# Reading a minibinder's interface with a DUF3846 protein

The target, a DUF3846 domain-containing protein from Bacillota, offers a surface where strands, loops and a helix meet. The area the binder covers is rich in hydrophobic side chains but also includes charged residues and exposed backbone.

Target sequence: MLVIRKDPGQPPELVVMENTLEALQQAVGGYIETVSFCEDALVICNEEGLLMGLPYNCDFLGISFVGPILIVGVDGDEMCSLDDGNAALLLHMLGRAAP

The starting minibinder, 94 residues long: SPLDELFSGLSPSERRLLVSMAEALVRKAERLADDPEGRRLWRRLRRIVEDGGTAADYERARRAIERYYRARGDERSRQFLSFARQLRDILEPN

A model of the two together, with the target as the first chain:
Amino acid sequence: MLVIRKDPGQPPELVVMENTLEALQQAVGGYIETVSFCEDALVICNEEGLLMGLPYNCDFLGISFVGPILIVGVDGDEMCSLDDGNAALLLHMLGRAAP
Amino acid sequence: SPLDELFSGLSPSERRLLVSMAEALVRKAERLADDPEGRRLWRRLRRIVEDGGTAADYERARRAIERYYRARGDERSRQFLSFARQLRDILEPN
């Protein structure tokens, strides 16, 4: 599954990962929370990131995220790979905004 | 998509993504607006993004928001100027 990974203090990057709860949880370092921002994609972050004191990561669409995040594609009720065009747009926008 | 001139050369999927991101951002800014004038300006911009308008309509509404919060110049205005910058990044790539 092709996704965007954005870690605190790091540029965003395209990565291929397994589409499993275990892989998602390992990537964010705990239980996952999903944040919908459109029909075709969502953000995955650590559900307890603030309680765990995870470092500030970035702002995205007026939301401040802490700890590692993923942006994944959505097809109906299922997570999937980002479309290549969407991935390129998201990577560009996150790269412009992230110090 | 109401801002077709801004999306020239994009696929339907890419347009849906950008429109959805823009809609989410303007709805949040309107909801968080801390005064009646700011809320009115964000509502005008939201309607252009959601209901349609020209690129010129969008640019005028965006510039009005930026002028308002720059003139206000307080700490909360920095947040709303950040929303406007994020919106430009979505709708004015390059």

All structures and binding outcomes here come from computation, not measurement.

Binder helix 1 supplies most of the starting contacts. Its Leu17, Leu18, Met21 and Leu25 together cover target Phe37, Phe60, Leu61, Leu89, Leu90 and Met93. Binder helix 4 meets the target loop at Leu61 and Gly62, and its Asp89 forms a salt bridge with target Arg96. Each trial makes one change to the best design so far and is judged against it. Only improvements are carried forward.

## The binder's N-terminus and the start of helix 1

Trial 1 is Glu14Val. Binder Glu14 lies against target Gly85 and Leu89 and makes a backbone hydrogen bond to target Asn86. Computed binding goes down. Valine retains only the Gly85 contact, and binder Leu18 and Met21 lose touch with target Met93 and Phe60, respectively. Glutamate's longer carbon chain probably provides reach that valine lacks, even though valine is more hydrophobic.

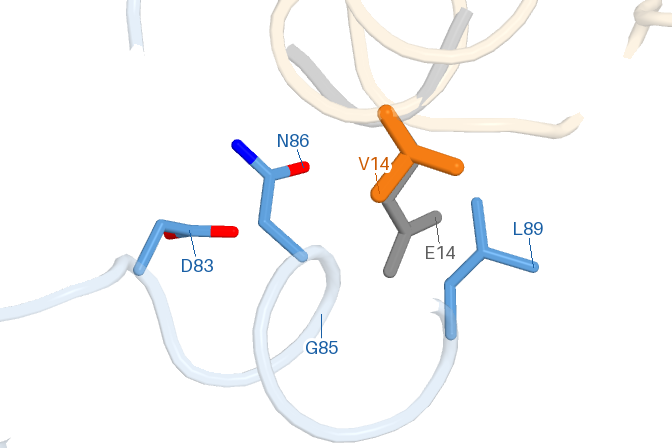
Glu14Val near target Asp83, Gly85, Asn86 and Leu89, with the old side chain gray, the new one orange and target residues blue. The close-ups each come from a single predicted structure, whose polar contacts are dashed; a bond that most other predictions lack is treated as absent in the text.

Trial 2, Pro2Ala, alters a binder loop residue with no lasting target contact. The variant performs about the same in silico, so proline stays. Alanine does not engage the target either, which may be why the swap matters so little.

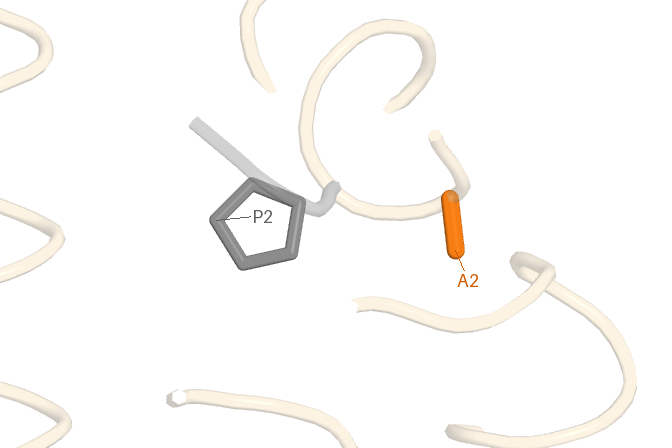
Pro2Ala, with the old binder overlaid on the new pose and no target residue near enough to draw.

Trial 3, Ser13Arg, replaces a serine that hydrogen-bonds to target Asn86. By the model, this design is more likely to bind, and it becomes the best design so far. Arginine forms salt bridges with target Asp40 and Asp83 and rests against Asp83 and Asn86, although binder Glu14 gives up its backbone hydrogen bond. A long, positive side chain appears to suit acidic groups that serine could not reach.

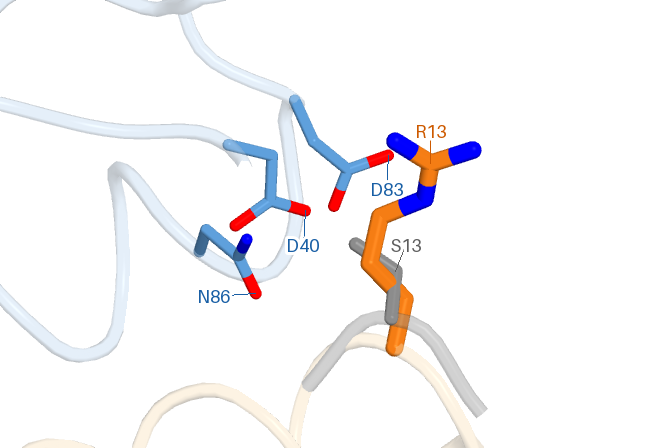
Ser13Arg with target Asp40, Asp83 and Asn86.

## Around the target's Leu61 loop, and a binder loop

In trial 4, the change is Gln86Tyr on helix 4, where glutamine hydrogen-bonds to the backbone of target Leu61 and Gly62. The variant underperforms in silico. Tyrosine touches both residues but bonds to neither. Binder Ser20 gains a hydrogen bond to the backbone of target Glu39, while binder Arg13 loses its links to target Asp40 and Asn86. The ring's contact seems a poor trade for the amide's hydrogen bonds.

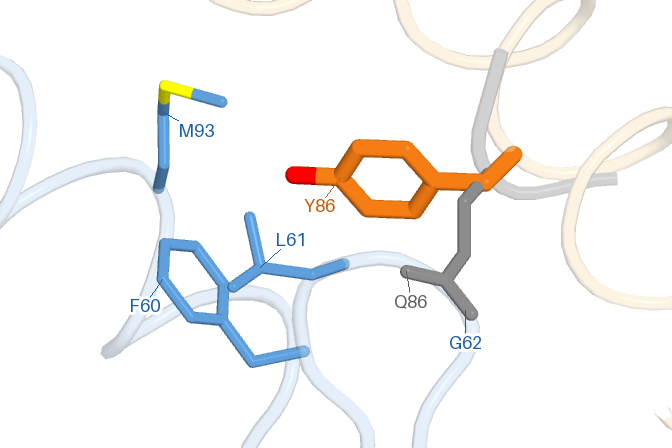
Gln86Tyr with target Phe60, Leu61, Gly62 and Met93, the old binder overlaid on the new pose.

Trial 5 makes Gly9Asp in a binder loop, where glycine has no consistent partner on the target. Computed binding is essentially unchanged, and glycine is retained. Aspartate finds no partner either, so its charge probably has little bearing on the interface.

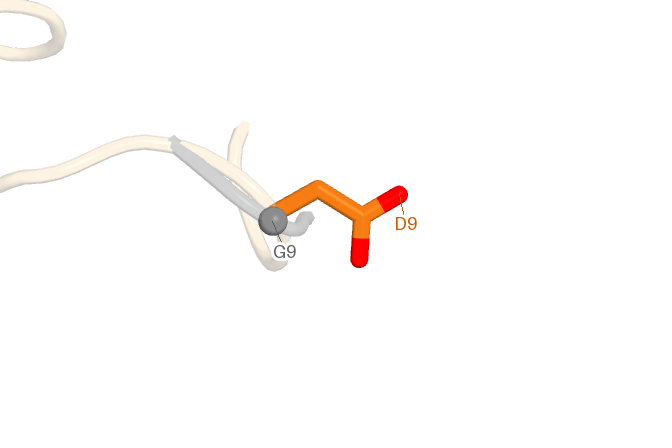
Gly9Asp, with no target residue close enough to appear.

Trial 6 is Lys28His. Binder Lys28 touches target Gly62 and hydrogen-bonds to its backbone. The model rates the variant less likely to bind. Histidine preserves both interactions and adds contact with target Ile63, so the contacts do not explain the decline.

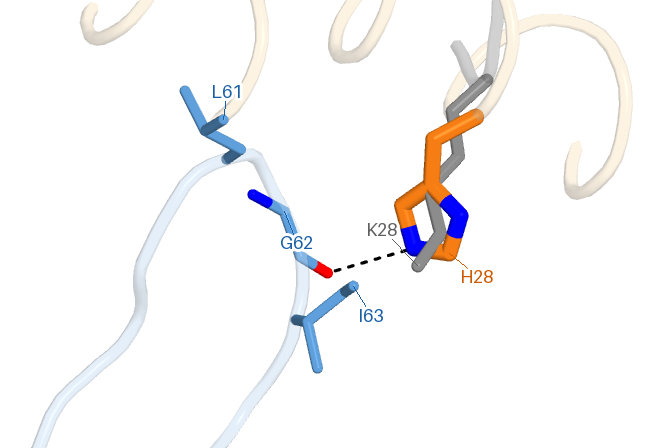
Lys28His beside target Leu61, Gly62 and Ile63.

## The target's hydrophobic face and its borders

Trial 7, Ala24Phe, changes a helix 1 alanine that makes no stable contact with the target. Computed binding rises sharply, and Phe24 joins Arg13 in the best design so far. The ring settles against target Val35, Phe37, Leu61 and Ile63. Burying this nonpolar patch probably far outweighs the loss of binder Lys28's hydrogen bond to target Gly62. A position without contacts can thus be an opportunity when uncovered hydrophobic surface lies within reach.

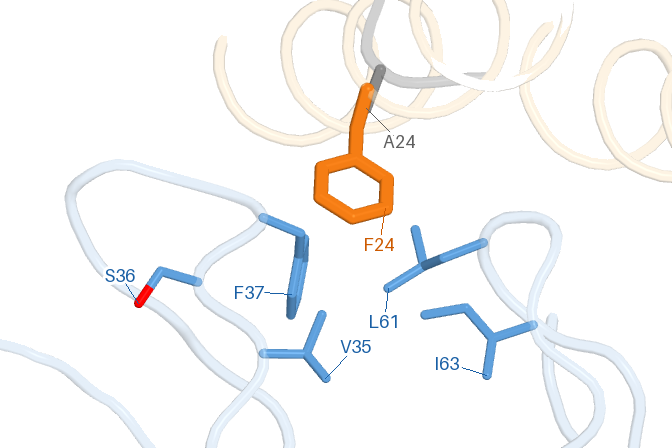
Ala24Phe with target Val35, Ser36, Phe37, Leu61 and Ile63.

Trial 8 is Ile90Ala, at a helix 4 residue that now leans on target Met93. This design is far less likely to bind, by the model. Alanine only grazes Met93, and binder Gln86 loses its hydrogen bond to target Leu61. Isoleucine's bulk may both cover the methionine and hold helix 4 in position.

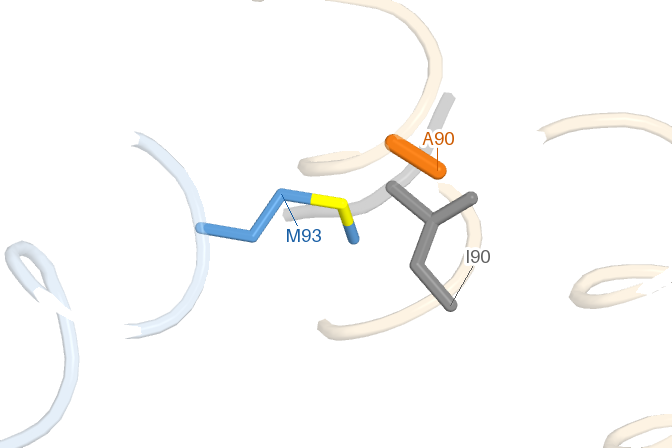
Ile90Ala next to target Met93.

Trial 9, Leu17Gln, concerns a leucine seated among target Cys38, Asn86, Leu89 and Leu90. Computed binding falls. Glutamine contacts only Leu89, and binder Arg13 and Glu14 also shed contacts. A polar amide is probably a poor match for this largely nonpolar site.

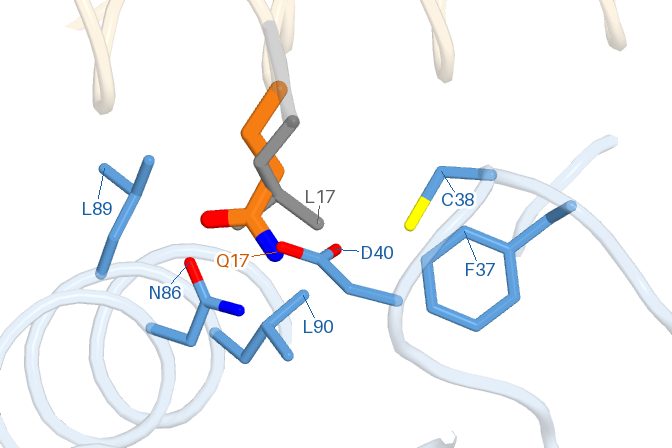
Leu17Gln with target Phe37, Cys38, Asp40, Asn86, Leu89 and Leu90.

Trial 10, Phe83Tyr, adds a hydroxyl to a helix 4 ring that rests on target Gly62. The model finds binding about as likely as before, so phenylalanine remains. Tyrosine makes the same contact, suggesting that the hydroxyl is tolerated but has nothing to do.

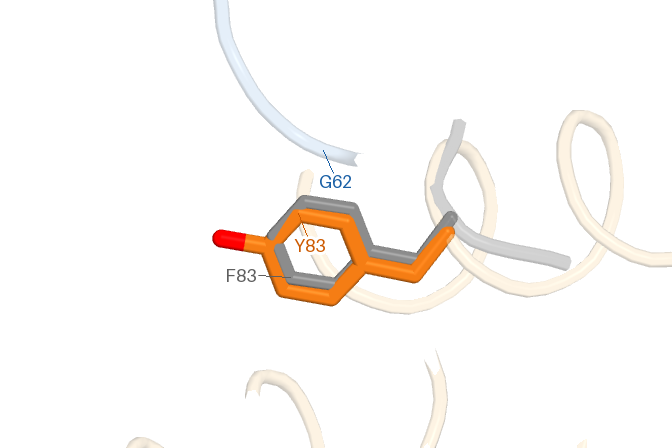
Phe83Tyr beside target Gly62.

Trial 11 is Phe24Val, replacing the ring that spans target Val35, Phe37, Leu61 and Ile63. In silico, it underperforms the best design so far. Valine reaches only Phe37 and Leu61. Binder Lys28 recovers its hydrogen bond to target Gly62, but that apparently cannot make up for the reduced hydrophobic coverage.

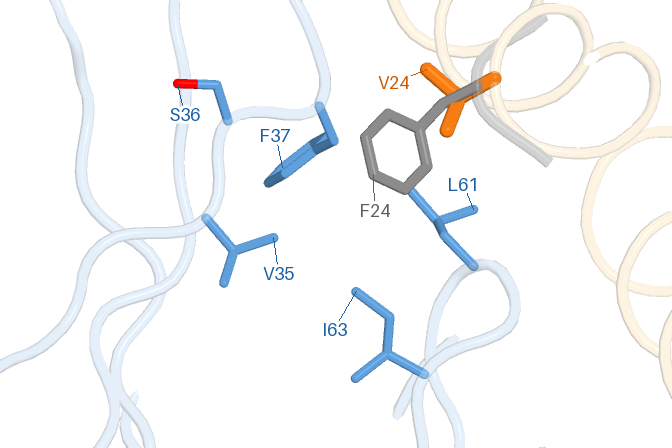
Phe24Val with target Val35, Ser36, Phe37, Leu61 and Ile63.

Trial 12 makes Leu17Asp, again at the leucine touching target Cys38, Asn86, Leu89 and Leu90. Computed binding drops steeply. Aspartate hydrogen-bonds to Asn86 but leaves the target leucines and sits against target Asp40, while binder Arg13 and Glu14 lose some of their earlier contacts. Like glutamine, it sacrifices nonpolar packing, and repulsion between the negative charges plausibly explains the larger penalty.

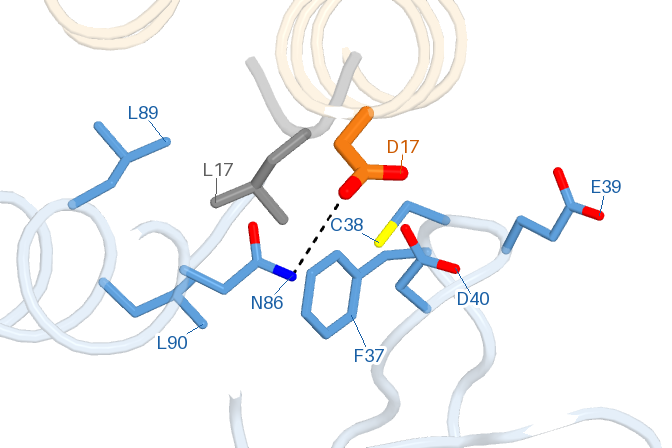
Leu17Asp among target residues including Cys38, Asp40, Asn86, Leu89 and Leu90.

Trial 13 is Gln86Leu. Binder Gln86 now touches target Asp59 as well as hydrogen-bonding to the backbone of Leu61 and Gly62. By the model, binding becomes less likely. Leucine merely brushes Gly62. Both tyrosine and leucine forfeit the hydrogen bonds, which points to the amide as the useful feature here.

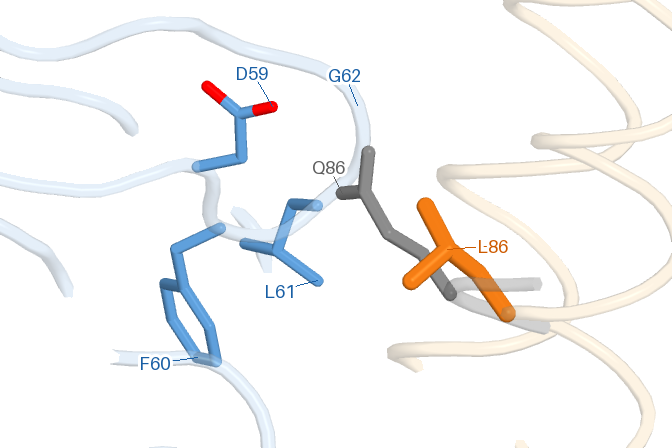
Gln86Leu with target Asp59, Phe60, Leu61 and Gly62.

Trial 14, Phe24Leu, puts another hydrophobic side chain where the ring meets target Val35, Phe37, Leu61 and Ile63. Computed binding declines. Leucine touches only Phe37, though binder Lys28 again regains its hydrogen bond. With alanine, valine and leucine all trailing phenylalanine, the patch seems to need the breadth of a ring as well as its hydrophobicity.

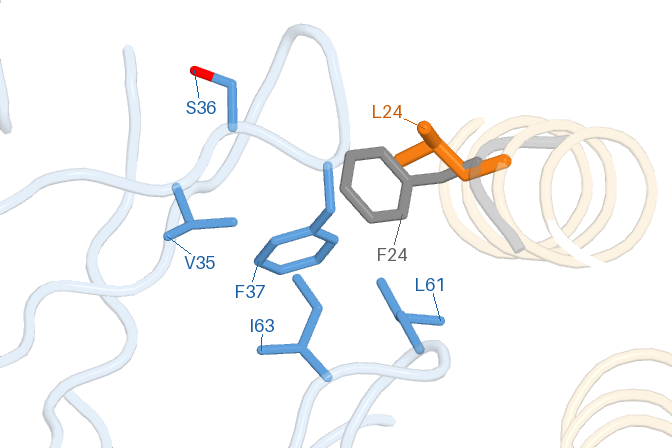
Phe24Leu with target Val35, Ser36, Phe37, Leu61 and Ile63.

## Helix 1 opposite target Cys38

Trial 15, Ser20Ile, changes a serine that sits against target Cys38. The variant underperforms by a wide margin in silico. Isoleucine still touches Cys38, but binder Glu14, Leu17 and Phe24 lose contact with target Gly85, Cys38 and Val35, respectively. New backbone hydrogen bonds from binder Glu92 and Pro93 to target Arg96 and His92 do not compensate. The added bulk may wedge helix 1 out of position.

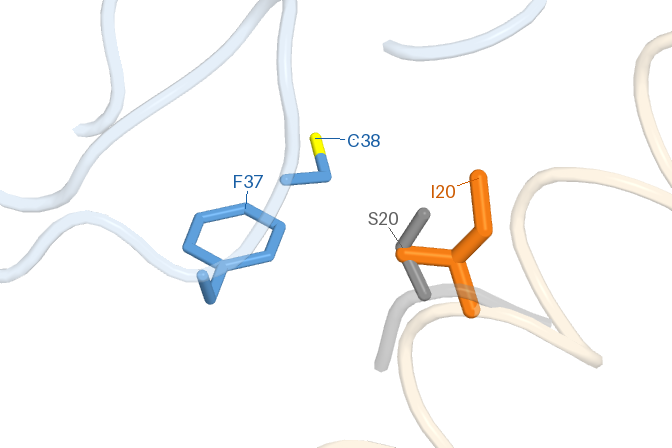
Ser20Ile beside target Phe37 and Cys38.

Trial 16 is Ser20Val, at the same serine facing target Cys38. Computed binding is far lower than with serine. Valine maintains that contact, while binder Arg13, Glu14 and Leu17 part from target Asn86, Gly85 and Cys38, respectively. Valine and isoleucine both branch close to the backbone, and there is probably too little room here for that shape.

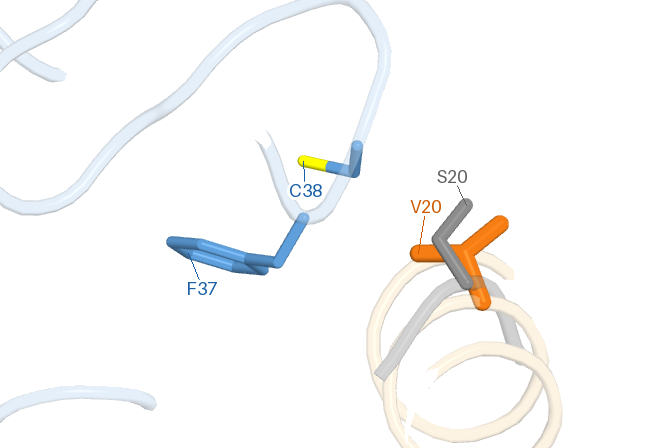
Ser20Val beside target Phe37 and Cys38.

## The whole interface

The best design overall carries Ser13Arg and Ala24Phe, and it far outperforms the starting design in silico, with a confidently predicted interface.

Final sequence: SPLDELFSGLSPRERRLLVSMAEFLVRKAERLADDPEGRRLWRRLRRIVEDGGTAADYERARRAIERYYRARGDERSRQFLSFARQLRDILEPN

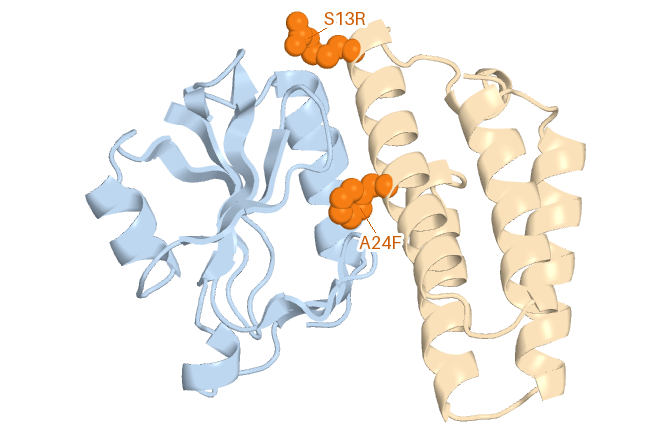
The final complex, with the target pale blue, the binder pale orange and the side chains changed by Ser13Arg and Ala24Phe as orange spheres.

The predictions favor a hydrophobic face on binder helix 1, with a broad aromatic ring at position 24 over target Val35, Phe37, Leu61 and Ile63, and leucine at 17 against target Leu89 and Leu90. Binder Leu18, Met21 and Leu25 complete this face, though no trial tests them. Alongside it, the model prefers arginine at 13 for target Asp40 and Asp83, glutamate over valine at 14, and a small serine at 20. On helix 4, it favors glutamine at 86 to hydrogen-bond with the target backbone and a substantial nonpolar side chain at 90 against target Met93.

The same predictions argue against polar and especially acidic residues at binder position 17, branched bulk at 20, smaller side chains at 24 or 90, histidine at 28, and losing the amide at 86.